Designing a minibinder for a phage head-tail connector protein

A methionine in a loop near the end of the target chain offers a binder both a flexible, nonpolar side chain and a backbone available for hydrogen bonding. The target is a phage head-tail connector protein from Bacillota, and the binder is an 81-residue miniprotein. All structures and binding effects described here are computed, and none has been measured.

Target sequence: MLEDIKILLGIRDDKEDNILRIYIRKAITAIRYYLNNDKFTDEYIKDNFQDAIIELVSTAYRNKDNKNIKAYTEGKQSITYKDNTNFTITEDVANLLPMPYGRFF

Starting binder sequence: SNPSSKKKEIFVQFSRRNLEESKRKVKEFIKKYGLSYKSGDNYIVIKVESKEAEKIKEELEEIKKELGLPIAIVEEDAEEN

Predicted starting complex, target first:
């Protein structure tokens, strides 16, 4: 999975492996809450929903670009402002997952 | 010689993509094995004997691979005290 993410993002070295692993863990957590079924372990999600994880990590990686730097340039907490939208299950990500269990959907 | 008569439940949670075809394929499999089940809009819960649960789960995983969809297949104990 990490190697697939690096290929998608055009990353050819290992300099960002640690941050990407953190993003992978955050993506798994977001998916677990969305699925709303406590029978899904983090390992199950990691093994079975890699496309959704890749999409969430790719979005977070791209969002650390100029949009985050823009607010830093203006002296504001840009990263906090943009981090509120990272690891959100958008419709595009939801299409890569099963539908949530129970009354929520 | 039967170590357990307990039952398990296998939860199948479907993708929104090809939902009706996916449910149909899983229902055809269920009928092939004469299994009890209940169906919601986006899931099927299959009741199986504990001794058969792993086999049934493995065959459901093959159906998921054939469909190529993000379907979840998870088991739990149905009648634990």
């Amino acid at each position: 999975m990490l190697e697939d993410i690096k290929i998608l993002l055009g990353i050819r070295d290992d300099k960002e492996d640690n941050i990407l692993r953190i993003y992978i863990r955050k993506a798994i957590t977001a998916i677990r809450y969305y699925l709303n079924n406590d029978k899904f372990t983090d390992e199950y999600i990691k093994d079975n929903f890699q496309d959704a994880i890749i999409e969430l990590v790719s979005t977070a990686y791209r969002n650390k670009d100029n949009k985050n730097i823009k607010a830093y340039t203006e002296g504001k907490q840009s990263i906090t402002y943009k981090d509120n939208t990272n690891f959100t299950i958008t419709e595009d990500v939801a299409n890569l997952l099963p539908m949530p269990y129970g009354r929520f959907f | 010689s039967n170590p357990s008569s307990k039952k398990k439940e296998i939860f199948v949670q479907f993708s929104r993509r090809n939902l009706e075809e996916s449910k149909r394929k899983v229902k055809e499999f269920i009928k092939k094995y004469g299994l009890s089940y209940k169906s919601g809009d986006n899931y099927i819960v299959i009741k199986v004997e504990s001794k058969e649960a792993e086999k049934i789960k493995e065959e459901l995983e093959e159906i998921k691979k054939e469909l190529g969809l993000p379907i979840a297949i998870v088991e739990e104990d149905a009648e634990e005290n």

In the starting model, that methionine, Met99, lies against binder Arg16, Leu19 and Asn42 and forms a backbone hydrogen bond with binder Phe14. Nearby, the binder's first and third strands meet target Tyr101, while its fourth crosses target Lys39, Phe40 and Tyr44. Each candidate is made from the current lead, initially the starting design, and compared with it.

The first candidate combines K8R, in the first strand, with E61K, in the second helix. Neither original residue has a steady contact with the target. Introducing the pair leaves predicted affinity about the same, and the lead is kept. The new side chains also make no lasting contact, which may explain why even a charge reversal matters little.

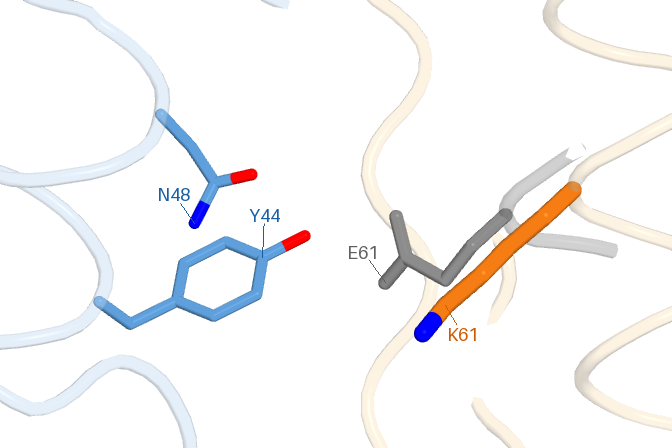
E61K beside target Tyr44 and Asn48, with the old side chain in gray, the new one in orange and target residues in blue. Throughout, dashed lines are the polar contacts of just the one model drawn; a bond that most other predictions lack is treated as absent in the text.

Next, K6E changes a loop residue that has no steady contact, and Y43V changes a third-strand tyrosine that rests against target Tyr101. Per the model, these replacements probably do little to affinity, and neither is retained. Val43 only grazes target Gly102, binder Lys38 reaches target Phe105, and the salt bridge from binder Glu76 to target Lys39 disappears. Either the lost contacts contribute little or the new ones offset them.

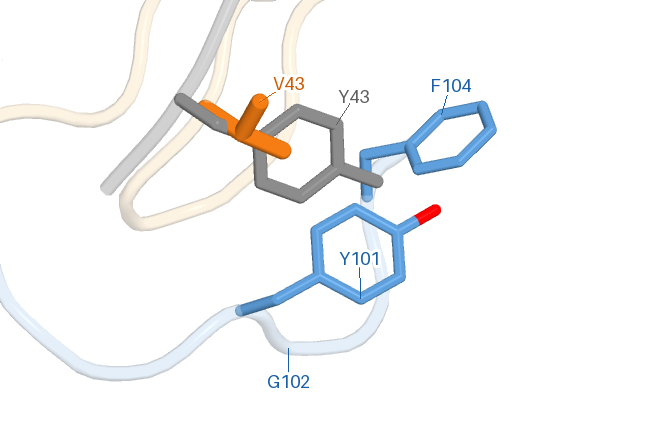
Y43V with target Tyr101, Gly102 and Phe104.

The third candidate pairs Q13L with A72G. Binder Gln13, in the first strand, hydrogen-bonds to target Asn37 and the Met99 backbone while lying against Phe40 and Tyr101. Binder Ala72, in the fourth strand, sits against target Phe40, Tyr44 and Pro98. For predicted binding the combination is beneficial, and it becomes the current lead. Leu13 keeps the aromatic contacts but loses the hydrogen bonds, and Gly72 lightly brushes the alanine's former partners and target Phe49. Removing a methyl group may let the strand settle against these rings, although the two effects cannot be separated.

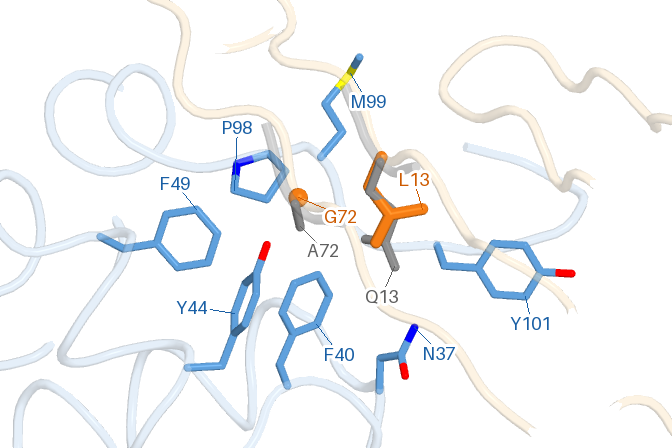
Q13L and A72G among target Asn37, Phe40, Tyr44, Phe49, Pro98, Met99 and Tyr101.

F14E then replaces the loop residue whose backbone bonds to target Met99, and V45F enlarges a third-strand valine at the fringe of target Tyr101. With both in place, the binder is predicted to underperform the current lead. The backbone bond survives and Phe45 makes fuller contact with Tyr101, so the contacts do not explain the loss.

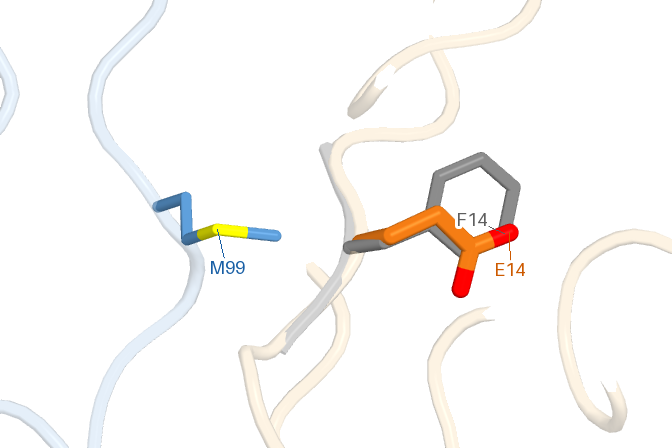
F14E beside target Met99.

The following candidate carries S15K, P70K and E76P, all in loops. Binder Ser15 skims target Asn95 and Leu97 through Met99, Pro70 nestles against target Phe49, Leu96 and Leu97, and Glu76 forms a salt bridge with target Lys39. Introducing the three greatly decreases predicted affinity, and the binder can no longer be placed reliably. A charged lysine is a plausible misfit for the nonpolar patch around the proline, though the other replacements may contribute.

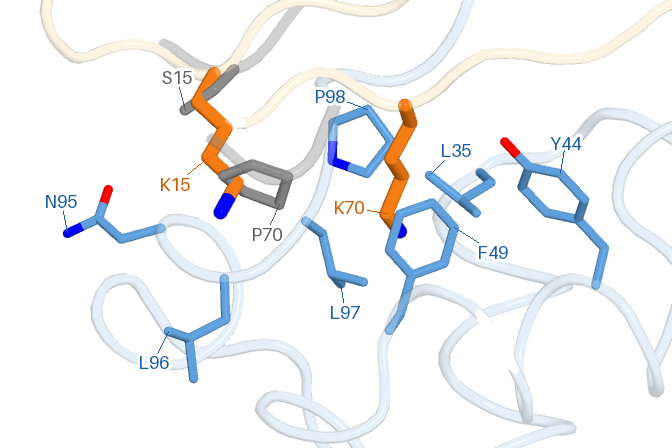
P70K and S15K, laid onto the earlier design's pose, near target Phe49, Asn95, Leu96, Leu97 and Pro98.

D41P, Y43F and G72M are tried together. Binder Asp41 is a loop residue without steady contact, Tyr43 leans on target Tyr101, and Gly72 just reaches target Phe40, Tyr44, Phe49 and Pro98. Per the model, this set probably lowers affinity sharply. No dependable arrangement of the complex emerges. Methionine may be too large for the space at position 72, and the new proline could also distort its loop.

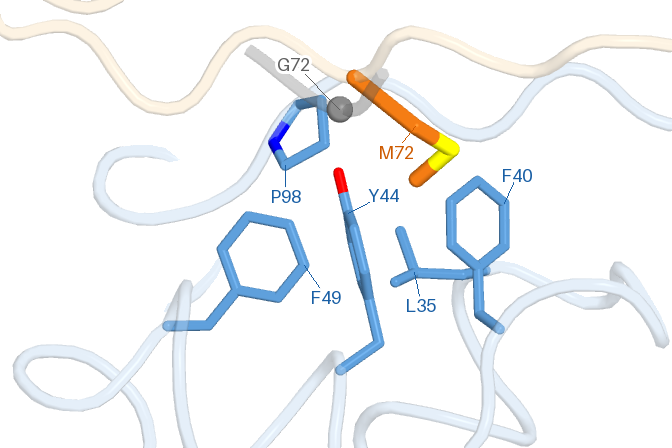
G72M among target Leu35, Phe40, Tyr44, Phe49 and Pro98.

E75A and E76I remove two acidic side chains near target Lys39, which binder Glu75 touches lightly and Glu76 engages in a salt bridge. As far as predicted binding goes, the pair is detrimental. Ala75 makes no steady contact, and Ile76 lies against the lysine without pairing with its charge. Two nonpolar residues may suit this charged edge poorly, but the salt bridge alone is a doubtful explanation, since the second candidate loses it without evident cost.

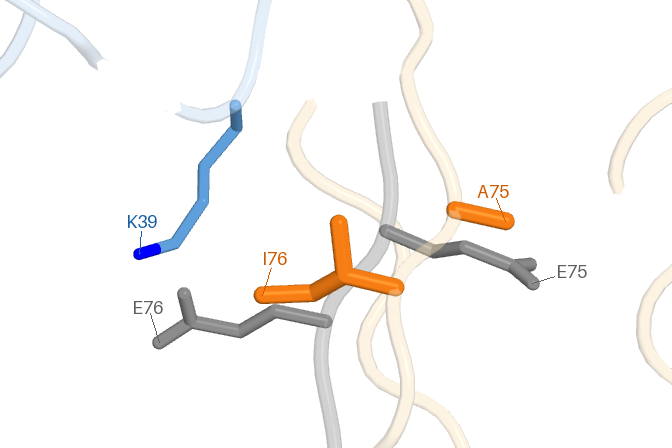
E76I and E75A beside target Lys39.

Another candidate combines F14I, P70F and I71V. Binder Phe14 supplies the backbone bond to target Met99, Pro70 fits against target Phe49, Leu96 and Leu97, and Ile71 lightly meets target Tyr44, Phe49 and Pro98. With these in place, the modelled binder falls far short of the current lead, and its position on the target becomes uncertain. If position 70 is responsible, nonpolar character is not enough, and the compact ring or backbone restraint of proline may matter.

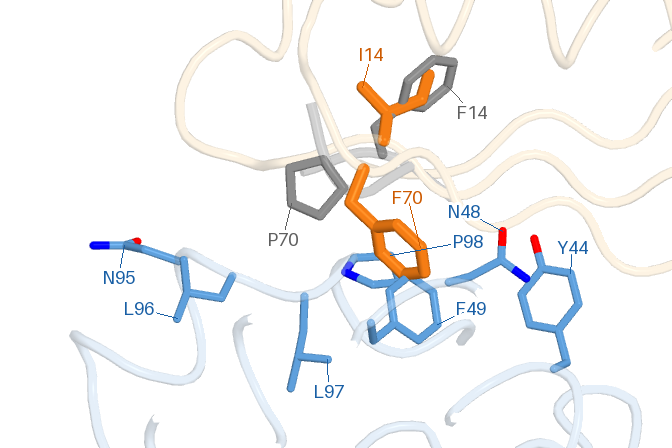
P70F and F14I, laid onto the earlier design's pose, near target Tyr44, Phe49, Leu96, Leu97 and Pro98.

F11Y, F14M and Y43L alter three aromatic residues. Binder Phe11 lies against target Lys39 and Tyr101, Phe14 bonds to the target's Met99 backbone, and Tyr43 also meets Tyr101. Introducing them decreases predicted affinity. Met14 and Leu43 preserve their predecessors' contacts, but Tyr11 has no steady partner, and binder Val74 loses touch with target Tyr44. The added hydroxyl may disturb the fit at position 11, although it is not tested separately.

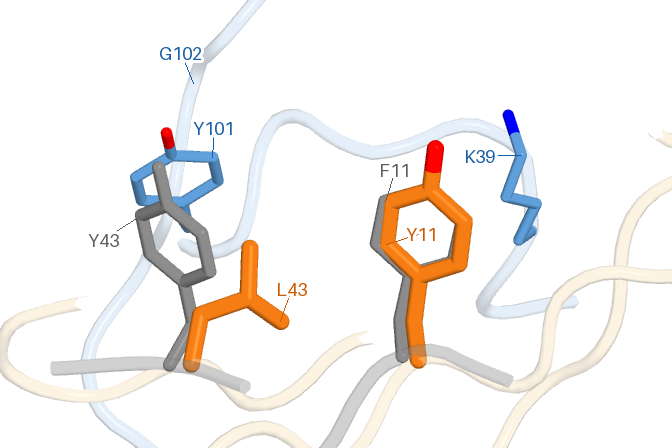
F11Y and Y43L with target Lys39, Tyr101 and Gly102.

G72V is tested alone, at the glycine facing target Phe40, Tyr44, Phe49 and Pro98. Per the model, it probably lowers affinity, and no reliable binding geometry is found. The branched side chain presumably crowds the surrounding rings. This reading agrees with the predicted loss in the methionine candidate and the gain in the one that introduces glycine.

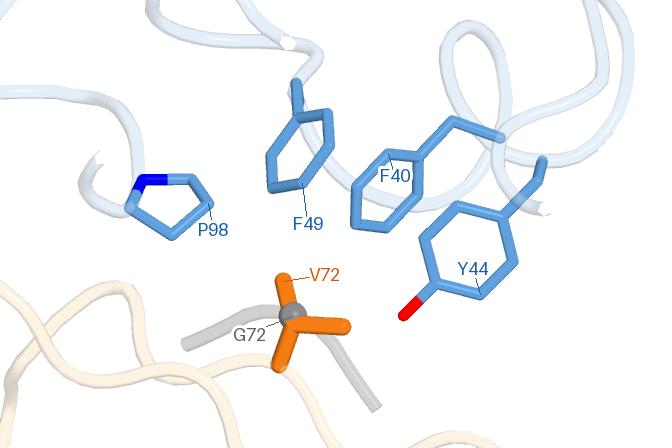
G72V facing target Phe40, Tyr44, Phe49 and Pro98.

The next candidate joins L13Q to K38R and S39V. Binder Leu13 rests against target Phe40 and Tyr101, while binder Lys38 and Ser39, in the second strand, have no steady contacts. For predicted binding the set is strongly beneficial, and it becomes the current lead. Gln13 keeps both aromatic contacts and hydrogen-bonds to target Asn37 and the backbones of Leu35 and Met99. Arg38 grazes target Tyr101, and Val39 makes no lasting contact. The glutamine amide plausibly satisfies polar groups that leucine cannot, but the gain belongs to all three replacements together.

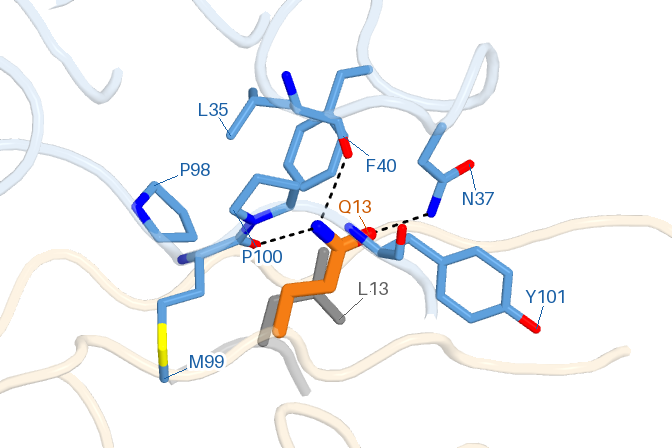
L13Q among target Leu35, Asn37, Phe40, Met99 and Tyr101.

F14W, P70A and E75R follow. They replace the binder's backbone partner for target Met99, the proline against target Phe49, Leu96 and Leu97, and the glutamate bordering target Lys39. With these in place, the binder is predicted to underperform the current lead by a wide margin, and the model cannot settle on a placement. Charged, large and small substitutes for Pro70 have now all accompanied steep losses, which suggests a preference for proline, although each comes with other changes.

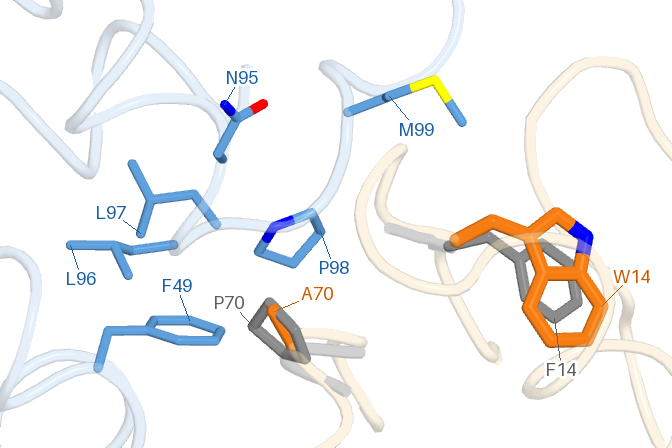
P70A and F14W near target Phe49, Leu96, Leu97, Pro98 and Met99.

Y43F, on its own, removes the hydroxyl from a binder tyrosine lying against target Tyr101 and Gly102. Introducing it leaves predicted affinity essentially unchanged, and the tyrosine stays. Phe43 retains the contact with Tyr101, so the hydroxyl and the contact with Gly102 appear dispensable.

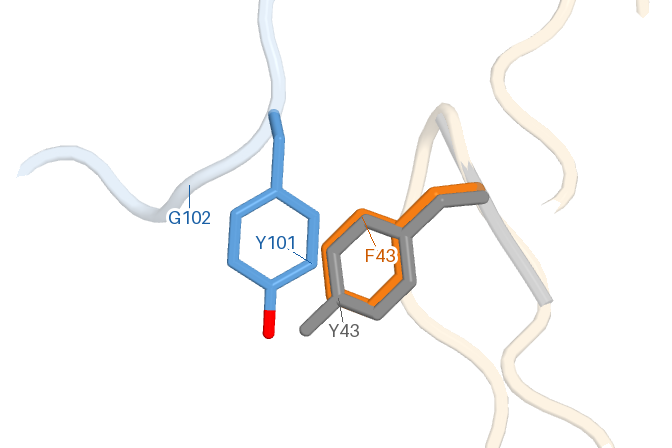
Y43F with target Tyr101 and Gly102.

Y43P changes the same tyrosine, accompanied by F14I at the residue bonded to target Met99. Per the model, the pair probably lowers affinity considerably. Ile14 keeps the backbone bond and Pro43 still meets target Tyr101, so the cause may lie within the binder. Proline lacks the amide hydrogen used in strand pairing, and isoleucine may not fill the phenylalanine's place.

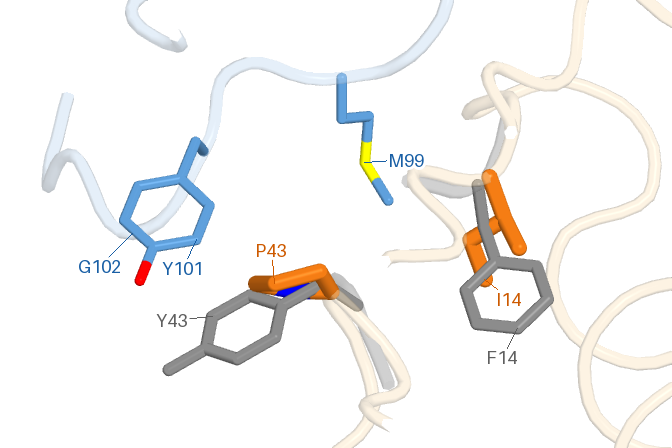
Y43P and F14I with target Met99, Tyr101 and Gly102.

R16V and E76D shorten two loop residues, the arginine lying along target Met99 and the glutamate paired with target Lys39. As far as predicted binding goes, they are neutral, and neither is adopted. Val16 still contacts the methionine, suggesting that a short nonpolar side chain can serve there. Asp76 remains against the lysine without a salt bridge, which again appears to be optional.

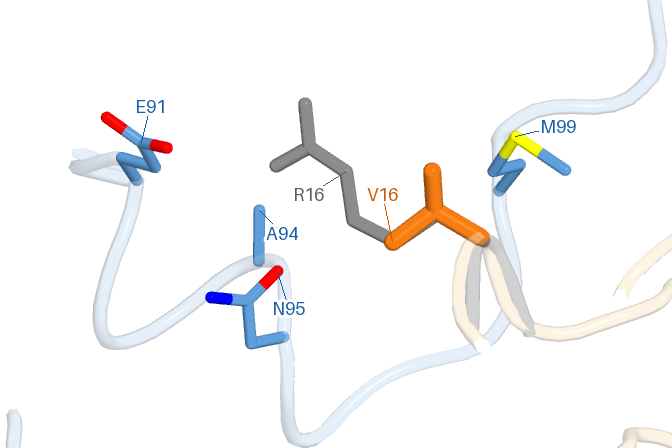
R16V near target Glu91, Ala94, Asn95 and Met99.

E75K reverses the charge of a fourth-strand residue that only skirts target Lys39. With it in place, the binder is predicted to outperform the current lead and takes its place. Lys75 has the same marginal contact, while binder Phe11 gains contact with target Lys39 and binder Glu61 gains a hydrogen bond to target Tyr44. Local charge pairing cannot explain the benefit, which may come from a small shift in how the binder sits.

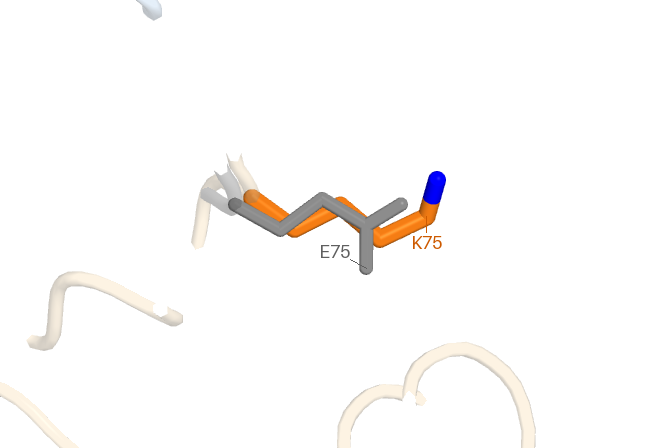
E75K, with no target residue close enough to be drawn.

L19V, Y43F and I73N are then combined. Binder Leu19, in the first helix, touches target Met99, Tyr43 meets target Tyr101 and Gly102, and the backbone of Ile73 hydrogen-bonds to target Tyr44. Introducing the three greatly decreases predicted affinity and leaves the binder's placement unresolved. Because Y43F alone is neutral, suspicion falls on the other two. Valine may not reach the methionine, and asparagine may destabilize the fourth strand.

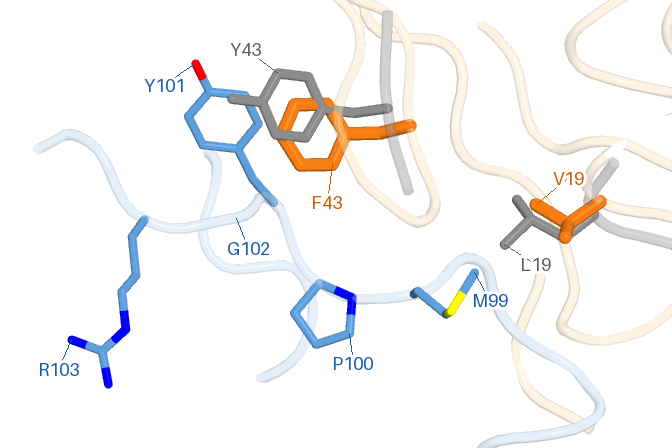
Y43F and L19V, laid onto the earlier design's pose, near target Met99, Pro100, Tyr101, Gly102 and Arg103.

The best design overall is the lead obtained with E75K. It differs from the start by K38R, S39V, A72G and E75K, with Gln13 restored, and is predicted to bind far better, through a confidently modelled interface. In this final model, binder Arg38 hydrogen-bonds to target Tyr101, Arg16 to target Tyr34, and Lys64 to target Tyr44 and Asn48.

Final binder sequence: SNPSSKKKEIFVQFSRRNLEESKRKVKEFIKKYGLSYRVGDNYIVIKVESKEAEKIKEELEEIKKELGLPIGIVKEDAEEN

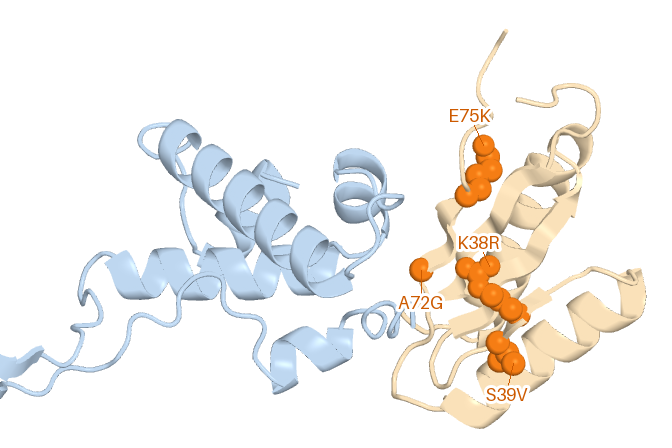
The whole final complex, with the target in pale blue, the binder in pale orange and side chains that differ from the start as orange spheres.

Against this target, the predictions favor a binder that surrounds Met99 while presenting a low-profile strand to Phe40, Tyr44 and Pro98. They favor glycine at binder position 72, glutamine at 13 to combine hydrogen bonding with aromatic contact, and lysine at 75. Arg38 and Val39 are supported only in company with Gln13. On evidence from combined replacements, they also favor keeping proline at 70 against the target's leucines, phenylalanine at 11 and 14, and Leu19 and Ile73. Position 43 accepts either tyrosine or phenylalanine beside target Tyr101, and the salt bridge from position 76 seems unnecessary. The changes to avoid, as modelled, are bulk at position 72 and, less certainly, loss of Pro70, proline in the third strand, and nonpolar residues at both 75 and 76.